Nanobody design against a ParE-like toxin

A phenylalanine on one strand of the target, flanked by other hydrophobic side chains, lay against both a tryptophan and a phenylalanine of the starting nanobody. The target was the ParE-like toxin of a type II ParDE toxin-antitoxin system from Actinomycetes, possibly a single domain of it. All structures and effects described here are computational predictions, and none was tested by experiment.

Target sequence: MTEWTWEYVPDAEQVVGNMAPEIKHDVERLAQGLADAAAVRHLGDAPVAESGVSRLFNHAEGRLILWYMEHRHLRLVFVVRVQYWPVTDEW

Starting nanobody sequence: EVQLVESGGGLVQAGGSLRLSCAASGSDFSRSWVGWYRQAPGKQRVVVASISIRGKTVYSNSVKGRFTISRDNAKNTVYLQMNSLKPEDTAVYYCWLFNVSLVEYWGQGTQVTVSS

The two are predicted to dock like this:
């Protein structure tokens, strides 16, 4: 069974540093889901390529959009940007 | 300018061991994924092992249990300890670095030859 994980790029502070703890927990849950899904799609060793890095994808769920890339040789999902849409309308 | 310099290759009998080193300069090594690829004659370059910024290691199935990748951030160096070498491990081994700006760098390669 191929194990995939995820990491913030460049780091957690730059990607989610000012978000509330509950939002960070939601991001972490979603990121792990993306890594689990990638593990199912990419069984076995990666085919030969000059680079294993994917194009940029997004995943929107609720009020979060995660922008991420996959690296098949690293078995890693890079979370590079997170957007959060608060629910409150203001006049 | 980023430079990657491999060393430690050579000729070894099957069952033997070698330790490859790759010294990096010109990049923030501690914020880079690093690893090793190899290319056998007439074949495409394939991943051997990688180690993430946080120390997670990934190995190709053909080398699991025989090769160990490690990094020393103080020396900006990645290592590949190769044990129980087989003739099919014969290849040019390339150091590889991928930084947080999503730029890849390659070394010039070092030859490993495993005789039967």
């Amino acid at each position: 069974m191929t194990e995939w994980t995820w990491e913030y790029v460049p780091d957690a502070e730059q990607v989610v540093g000012n978000m509330a703890p509950e939002i960070k927990h939601d991001v972490e849950r979603l990121a792990q889901g993306l890594a689990d899904a990638a593990a199912v799609r990419h069984l076995g060793d990666a085919p030969v390529a000059e680079s294993g890095v994917s194009r940029l994808f997004n995943h929107a769920e609720g009020r979060l959009i995660l922008w991420y890339m996959e690296h098949r040789h690293l078995r890693l999902v890079f979370v590079v940007r997170v957007q959060y849409w608060p629910v409150t309308d203001e006049w | 300018e980023v430079q990657l310099v491999e060393s430690g290759g050579g000729l070894v009998q099957a069952g033997g061991s070698l330790r490859l080193s790759c010294a990096a300069s010109g990049s923030d090594f501690s914020r880079s994924w690093v690893g090793w690829y190899r290319q056998a004659p007439g074949k495409q370059r394939v991943v051997v092992a990688s180690i993430s910024i946080r120390g997670k290691t990934v190995y190709s199935n053909s080398v699991k249990g025989r090769f160990t990748i490690s990094r020393d951030n103080a020396k900006n160096t990645v290592y590949l300890q190769m044990n129980s070498l087989k003739p099919e491990d014969t290849a040019v081994y390339y150091c590889w670095l991928f930084n947080v700006s999503l730029v890849e760098y390659w070394g010039q390669g070092t030859q490993v030859t495993v005789s039967s």

Nanobody residues are numbered sequentially, without an antibody numbering scheme. Each trial made one edit to the template, meaning the best design up to that point, and was compared with it.

Trial 1. Changing leucine 102 to valine, in CDR3, was predicted to weaken binding. The leucine had rested against the target's Met69, whereas the valine variant gave no reliable model of the complex. A shorter side chain may have fallen short of this hydrophobic surface, though the uncertain pose left that open. The starting design remained the template.

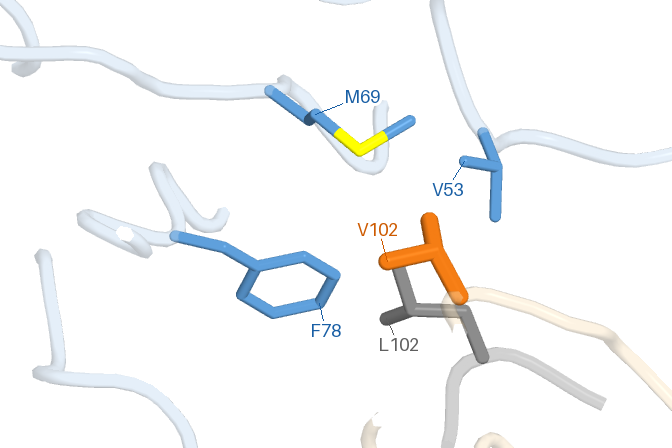
Leucine 102 to valine, with the old side chain in gray, the new one in orange and the target's Val53, Met69 and Phe78 in blue. Throughout, dashed lines are the polar contacts of just the one model drawn; the description keeps to bonds found in a majority of the models.

Trial 2. Leucine 102 to phenylalanine, at the same position, was predicted to strengthen binding. The ring kept the contact with the target's Met69 and also reached its Val9 and Phe78. Broader hydrophobic coverage probably outweighed the loss of a salt bridge between binder Arg54 and target Glu7. This design became the template.

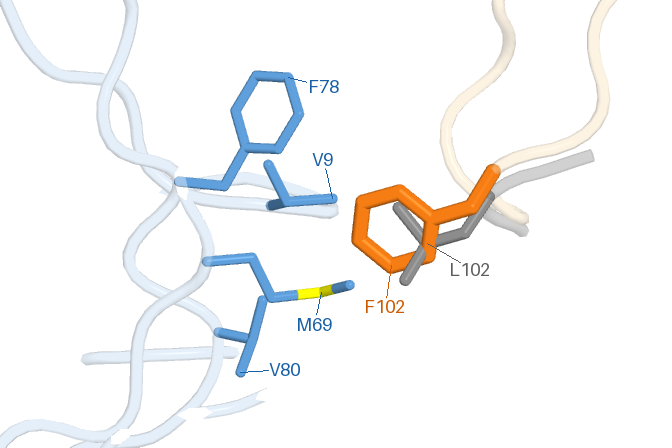
Leucine 102 to phenylalanine, with target residues Val9, Met69, Phe78 and Val80.

Trial 3. With tryptophan 96 to phenylalanine, also in CDR3, predicted binding was reduced. The tryptophan had spanned the target's His71 and Leu74, but the smaller ring touched only Leu74. The reach of the indole seemed to matter more than aromatic character alone, and the tryptophan was retained.

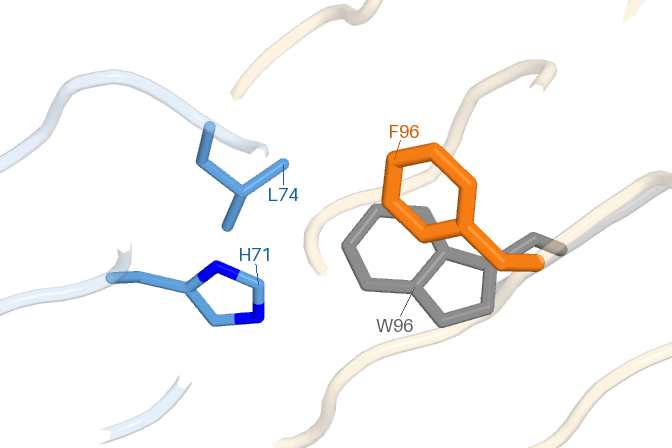
Tryptophan 96 to phenylalanine, with target residues His71 and Leu74.

Trial 4. The CDR2 edit serine 50 to valine was predicted to boost binding. Serine had only grazed the target's His73 and Leu74, while valine packed against Leu74, plausibly because a nonpolar side chain suited a leucine better than a hydroxyl did. Elsewhere, binder Lys56 exchanged its packing against target Thr5 for a hydrogen bond, and binder Trp33 lost touch with target Leu76. The valine was carried forward.

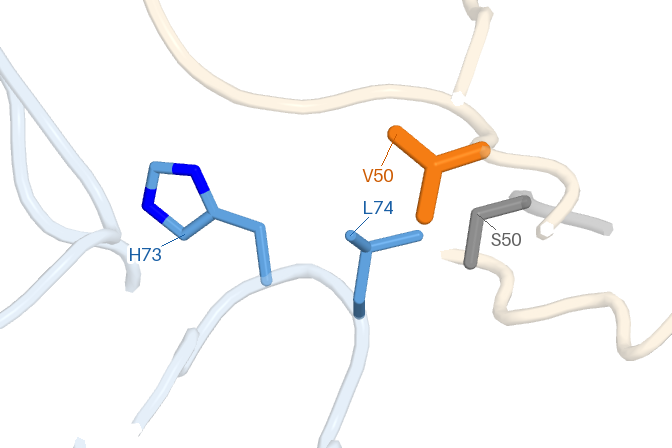
Serine 50 to valine, with target residues His73 and Leu74.

Trial 5. Arginine 54 to lysine, in CDR2, left predicted binding essentially unchanged. Both long, positive side chains lay against the target's Glu7, which suggested that the guanidinium group offered nothing special here. A new contact between binder Val58 and target Thr2 brought no evident benefit, and the template kept its arginine.

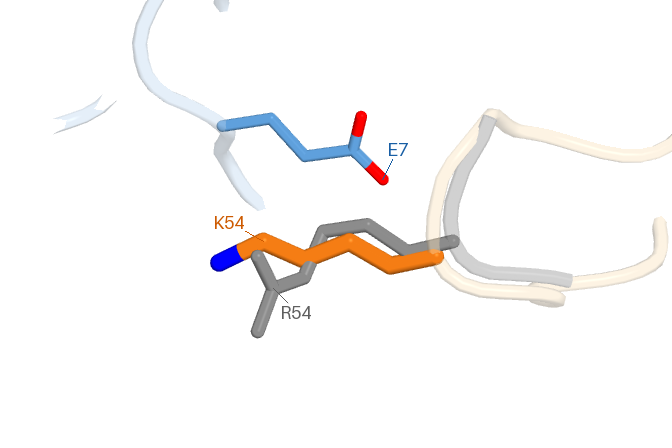
Arginine 54 to lysine, with target residue Glu7.

Trial 6. Changing lysine 56 to glycine, further along CDR2, was predicted to impair binding. The lysine had hydrogen-bonded to the target's Thr5 and to the backbone of its Glu3, Leu74 and Arg75. Glycine made no lasting contact, and binder Gln44, Val47 and Val58 lost packing contacts too. The lysine, which was retained, probably tethered the target's N-terminal segment and the region around Leu74 to CDR2.

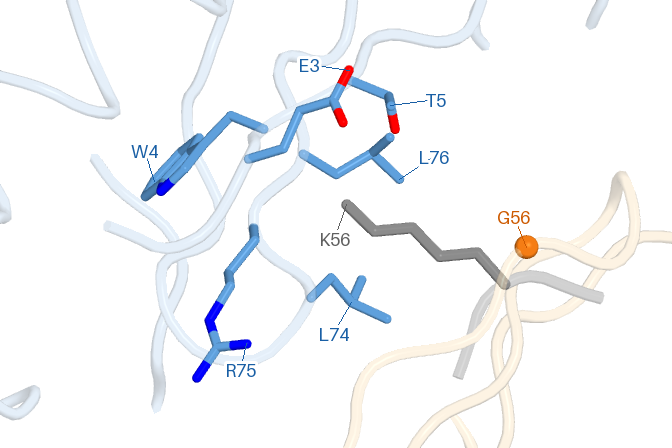
Lysine 56 to glycine, with target residues including Glu3, Thr5, Leu74 and Arg75.

Trial 7. Predicted binding was improved by isoleucine 53 to arginine, another CDR2 edit. Isoleucine had scarcely met the target's Glu7, but arginine formed a salt bridge with it and hydrogen-bonded to the target backbone at Tyr8 and Pro10. Binder Trp33 and Ser52 gave up their hydrogen bonds to Glu7, while Trp33 regained target Leu76. A long, positive hydrogen-bond donor appeared well matched to a carboxylate with backbone carbonyls nearby. The arginine joined the template.

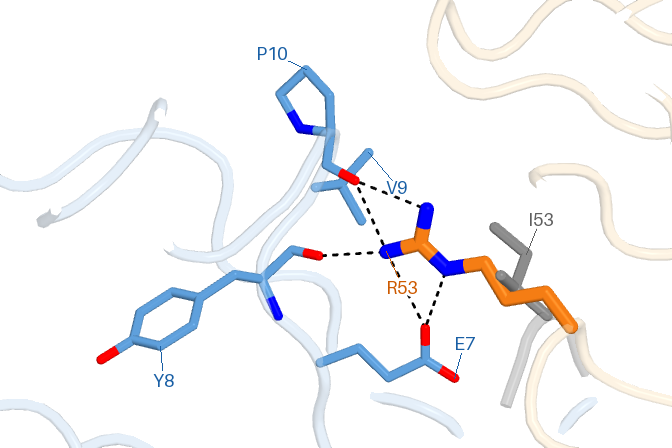
Isoleucine 53 to arginine, with target residues Glu7, Tyr8, Val9 and Pro10.

Trial 8. Arginine 54 to glutamate was predicted to weaken binding greatly. Where the arginine had lain against the target's Glu7, the glutamate sat against its Asp11, bringing negative charges together. Repulsion from this acidic part of the target was the likely cause, and the edit was discarded.

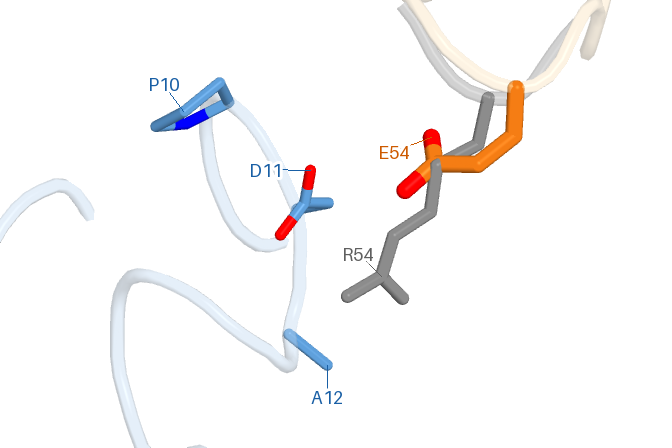
Arginine 54 to glutamate, with the old binder laid onto the new pose beside target residues Pro10, Asp11 and Ala12.

Trial 9. In CDR1, tryptophan 33 to valine was predicted to diminish binding sharply. The indole had covered the target's Glu7, Val9, Leu74, Leu76 and Phe78, and valine reached only Phe78. Binder Tyr37, in the framework, also left target His73 for Ser51. Valine was hydrophobic but apparently far too small to fill the middle of the interface, so the tryptophan stayed.

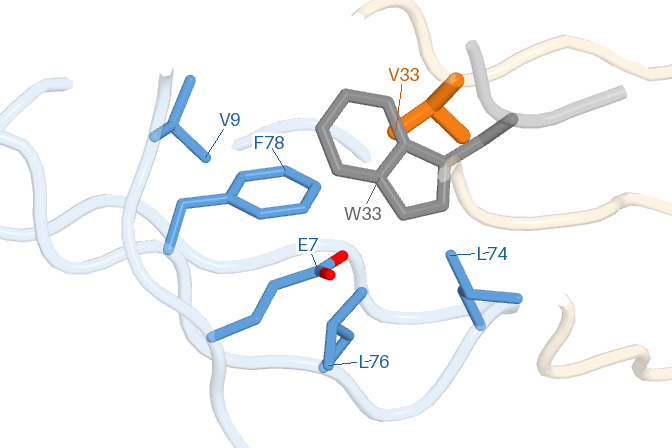
Tryptophan 33 to valine, with target residues Glu7, Val9, Leu74, Leu76 and Phe78.

Trial 10. With valine 58 to tyrosine, in CDR2, predicted binding was greatly reduced. Valine had packed against the target's Leu74 and Arg75. Tyrosine hydrogen-bonded to target Glu7 and touched Leu74 and Leu76, but the whole binder shifted. Its Trp33 lost those same leucines, and its Arg31 lost a salt bridge to target Asp11. The bulky ring seemed to win its own contacts by displacing established ones, and it was not adopted.

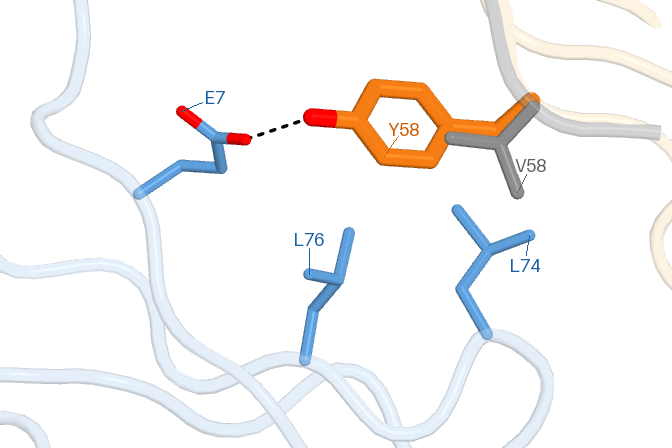
Valine 58 to tyrosine, with the old binder laid onto the new pose beside target residues Glu7, Leu74 and Leu76.

Trial 11. Valine 58 to leucine was predicted to impair binding. Leucine kept the packing against the target's Leu74 and Arg75 and added Thr2, so the contacts did not explain the decline. Together with the tyrosine result, it hinted that this position preferred a compact side chain. Valine remained in the template.

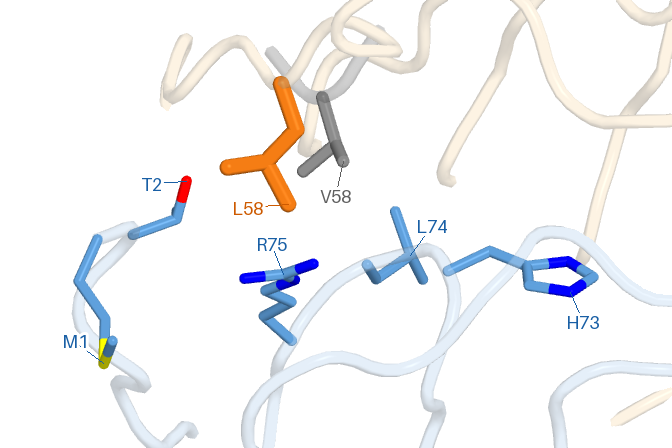
Valine 58 to leucine, with target residues including Thr2, Leu74 and Arg75.

Trial 12. A large reduction in predicted binding followed valine 50 to histidine. The imidazole touched the target's His73 as well as the Leu74 that valine had met, but binder Val58 lost its own contact with Leu74. As both serine and histidine fared worse than valine, this spot probably called for a small, nonpolar group. The template was left alone.

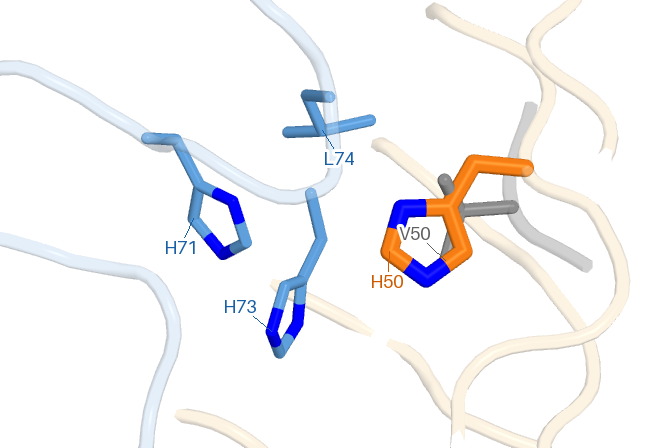
Valine 50 to histidine, with target residues His71, His73 and Leu74.

Trial 13. Threonine 57 to leucine, in CDR2, made no appreciable difference to predicted binding. Neither side chain had a persistent contact with the target, so the added hydrophobicity presumably had nothing to act on. Binder Trp33 picked up a hydrogen bond to target Glu7 without apparent gain, and the threonine was kept.

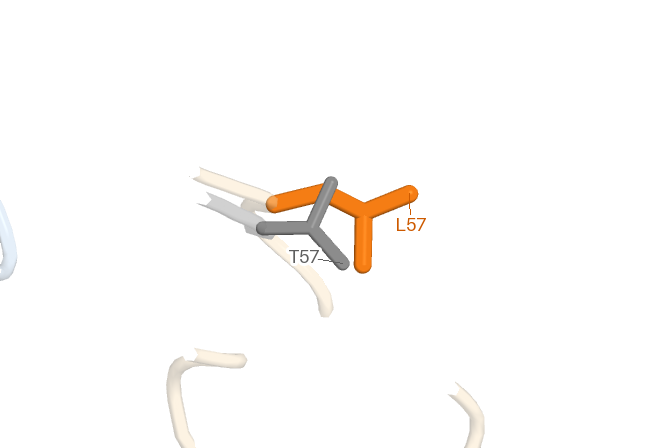
Threonine 57 to leucine, with no target residue close enough to be drawn.

Trial 14. Changing arginine 53 to asparagine was predicted to diminish binding severely. The salt bridge to the target's Glu7 and the bonds to its Tyr8 and Pro10 backbone gave way to packing against Pro10 and a hydrogen bond to Asp11. The pose moved, breaking contacts of binder Arg31, Trp33 and Tyr37 with target Asp11, Leu74 and His73, respectively. Like the original isoleucine, asparagine lacked the length and charge that probably let arginine anchor here. Arginine was retained.

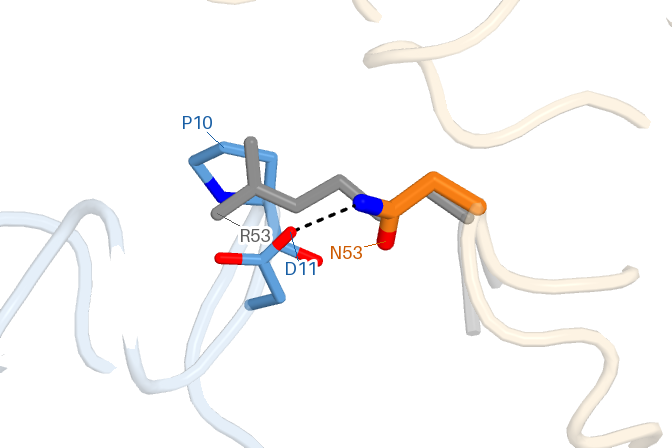
Arginine 53 to asparagine, with the old binder laid onto the new pose beside target residues Pro10 and Asp11.

Trial 15. After phenylalanine 98 to leucine, in CDR3, predicted binding was about the same. Leucine still packed against the target's Val53 and Phe78 but no longer reached its His71. A sizeable aliphatic group therefore seemed sufficient, with no need for a ring. Since nothing was gained, the phenylalanine stayed.

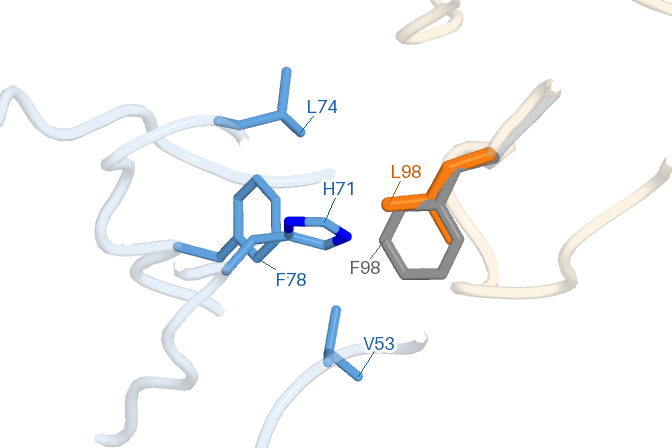
Phenylalanine 98 to leucine, with target residues Val53, His71, Leu74 and Phe78.

Trial 16. Arginine 54 to phenylalanine left predicted binding practically unchanged. The ring lay against the target's Glu7, as the arginine had. Read alongside the lysine and glutamate results, this suggested that a positive charge was dispensable here, although a negative one was poorly tolerated. The template kept the arginine.

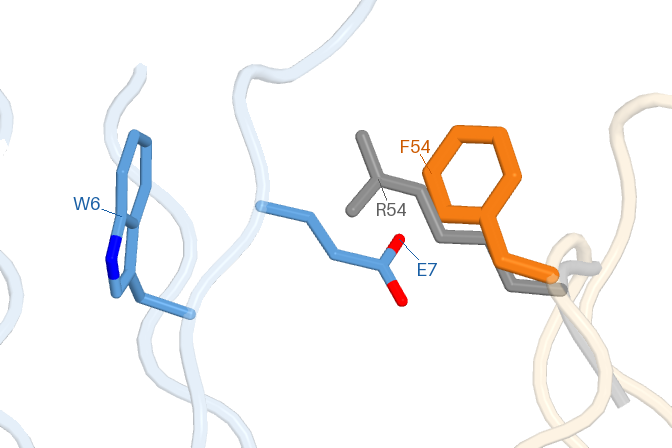
Arginine 54 to phenylalanine, with target residues Trp6 and Glu7.

Trial 17. Phenylalanine 102 to histidine was predicted to weaken binding drastically. In the template, the phenyl ring sat against the target's Val9, Met69, Phe78 and Val80. With histidine the binder could not be placed reliably, so any explanation was tentative. The order of phenylalanine over leucine over valine, along with this result, pointed to a patch that favored both size and nonpolar character. The edit was dropped.

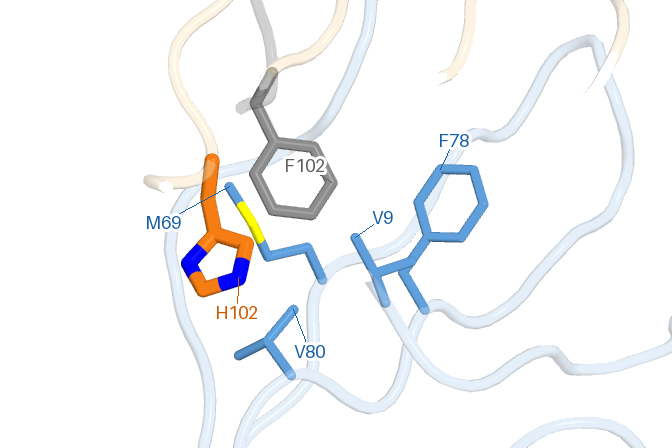
Phenylalanine 102 to histidine, with target residues Val9, Met69, Phe78 and Val80.

Trial 18. With arginine 31 to lysine, in CDR1, predicted binding was largely unchanged. Arginine had formed a salt bridge with the target's Asp11, whereas lysine made no stable contact. That bridge apparently contributed little, as is common for ion pairs that compete with water. The arginine remained.

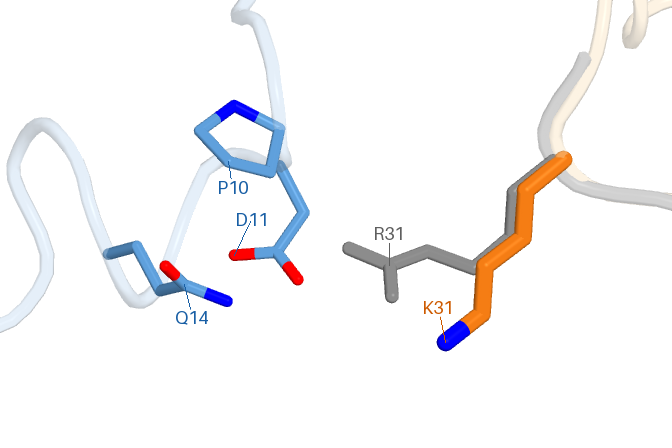
Arginine 31 to lysine, with target residues Pro10, Asp11 and Gln14.

The best design overall was the template that emerged from trial 7, combining leucine 102 to phenylalanine, serine 50 to valine and isoleucine 53 to arginine. It was predicted to bind far better than the starting nanobody, and its interface was modelled with confidence.

Final nanobody sequence: EVQLVESGGGLVQAGGSLRLSCAASGSDFSRSWVGWYRQAPGKQRVVVAVISRRGKTVYSNSVKGRFTISRDNAKNTVYLQMNSLKPEDTAVYYCWLFNVSFVEYWGQGTQVTVSS

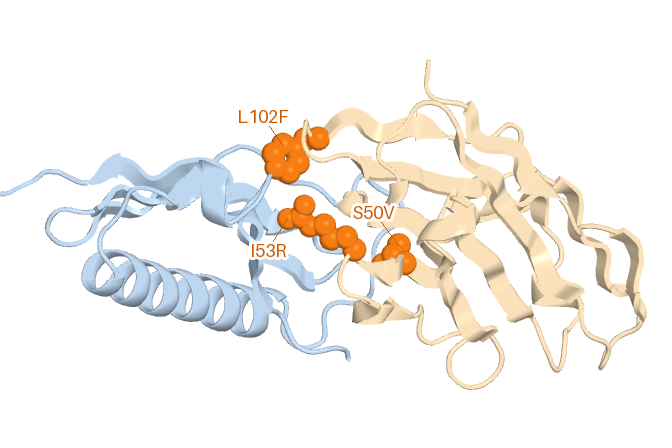
The whole final complex, with the target in pale blue, the binder in pale orange and the side chains that differ from the start as orange spheres.

The predictions favored large hydrophobic side chains over the target's nonpolar surface. Binder Trp33 covered the area around target Val9, Leu74, Leu76 and Phe78, binder Phe102 covered Val9, Met69, Phe78 and Val80, and binder Trp96 spanned His71 and Leu74. Beside target Leu74, compact valines were preferred at binder positions 50 and 58. The favored polar anchors were long, positive side chains able to reach the target's backbone: binder Arg53, which also paired with target Glu7, and binder Lys56, which also bonded to target Thr5. Binder positions 31, 54, 57 and 98 allowed some variation.

The models argued against shrinking the binder's side chains at 33, 96 or 102, putting histidine at 50 or 102, enlarging Val58, giving up Arg53 or Lys56, and placing an acidic residue at 54, near the target's Glu7 and Asp11.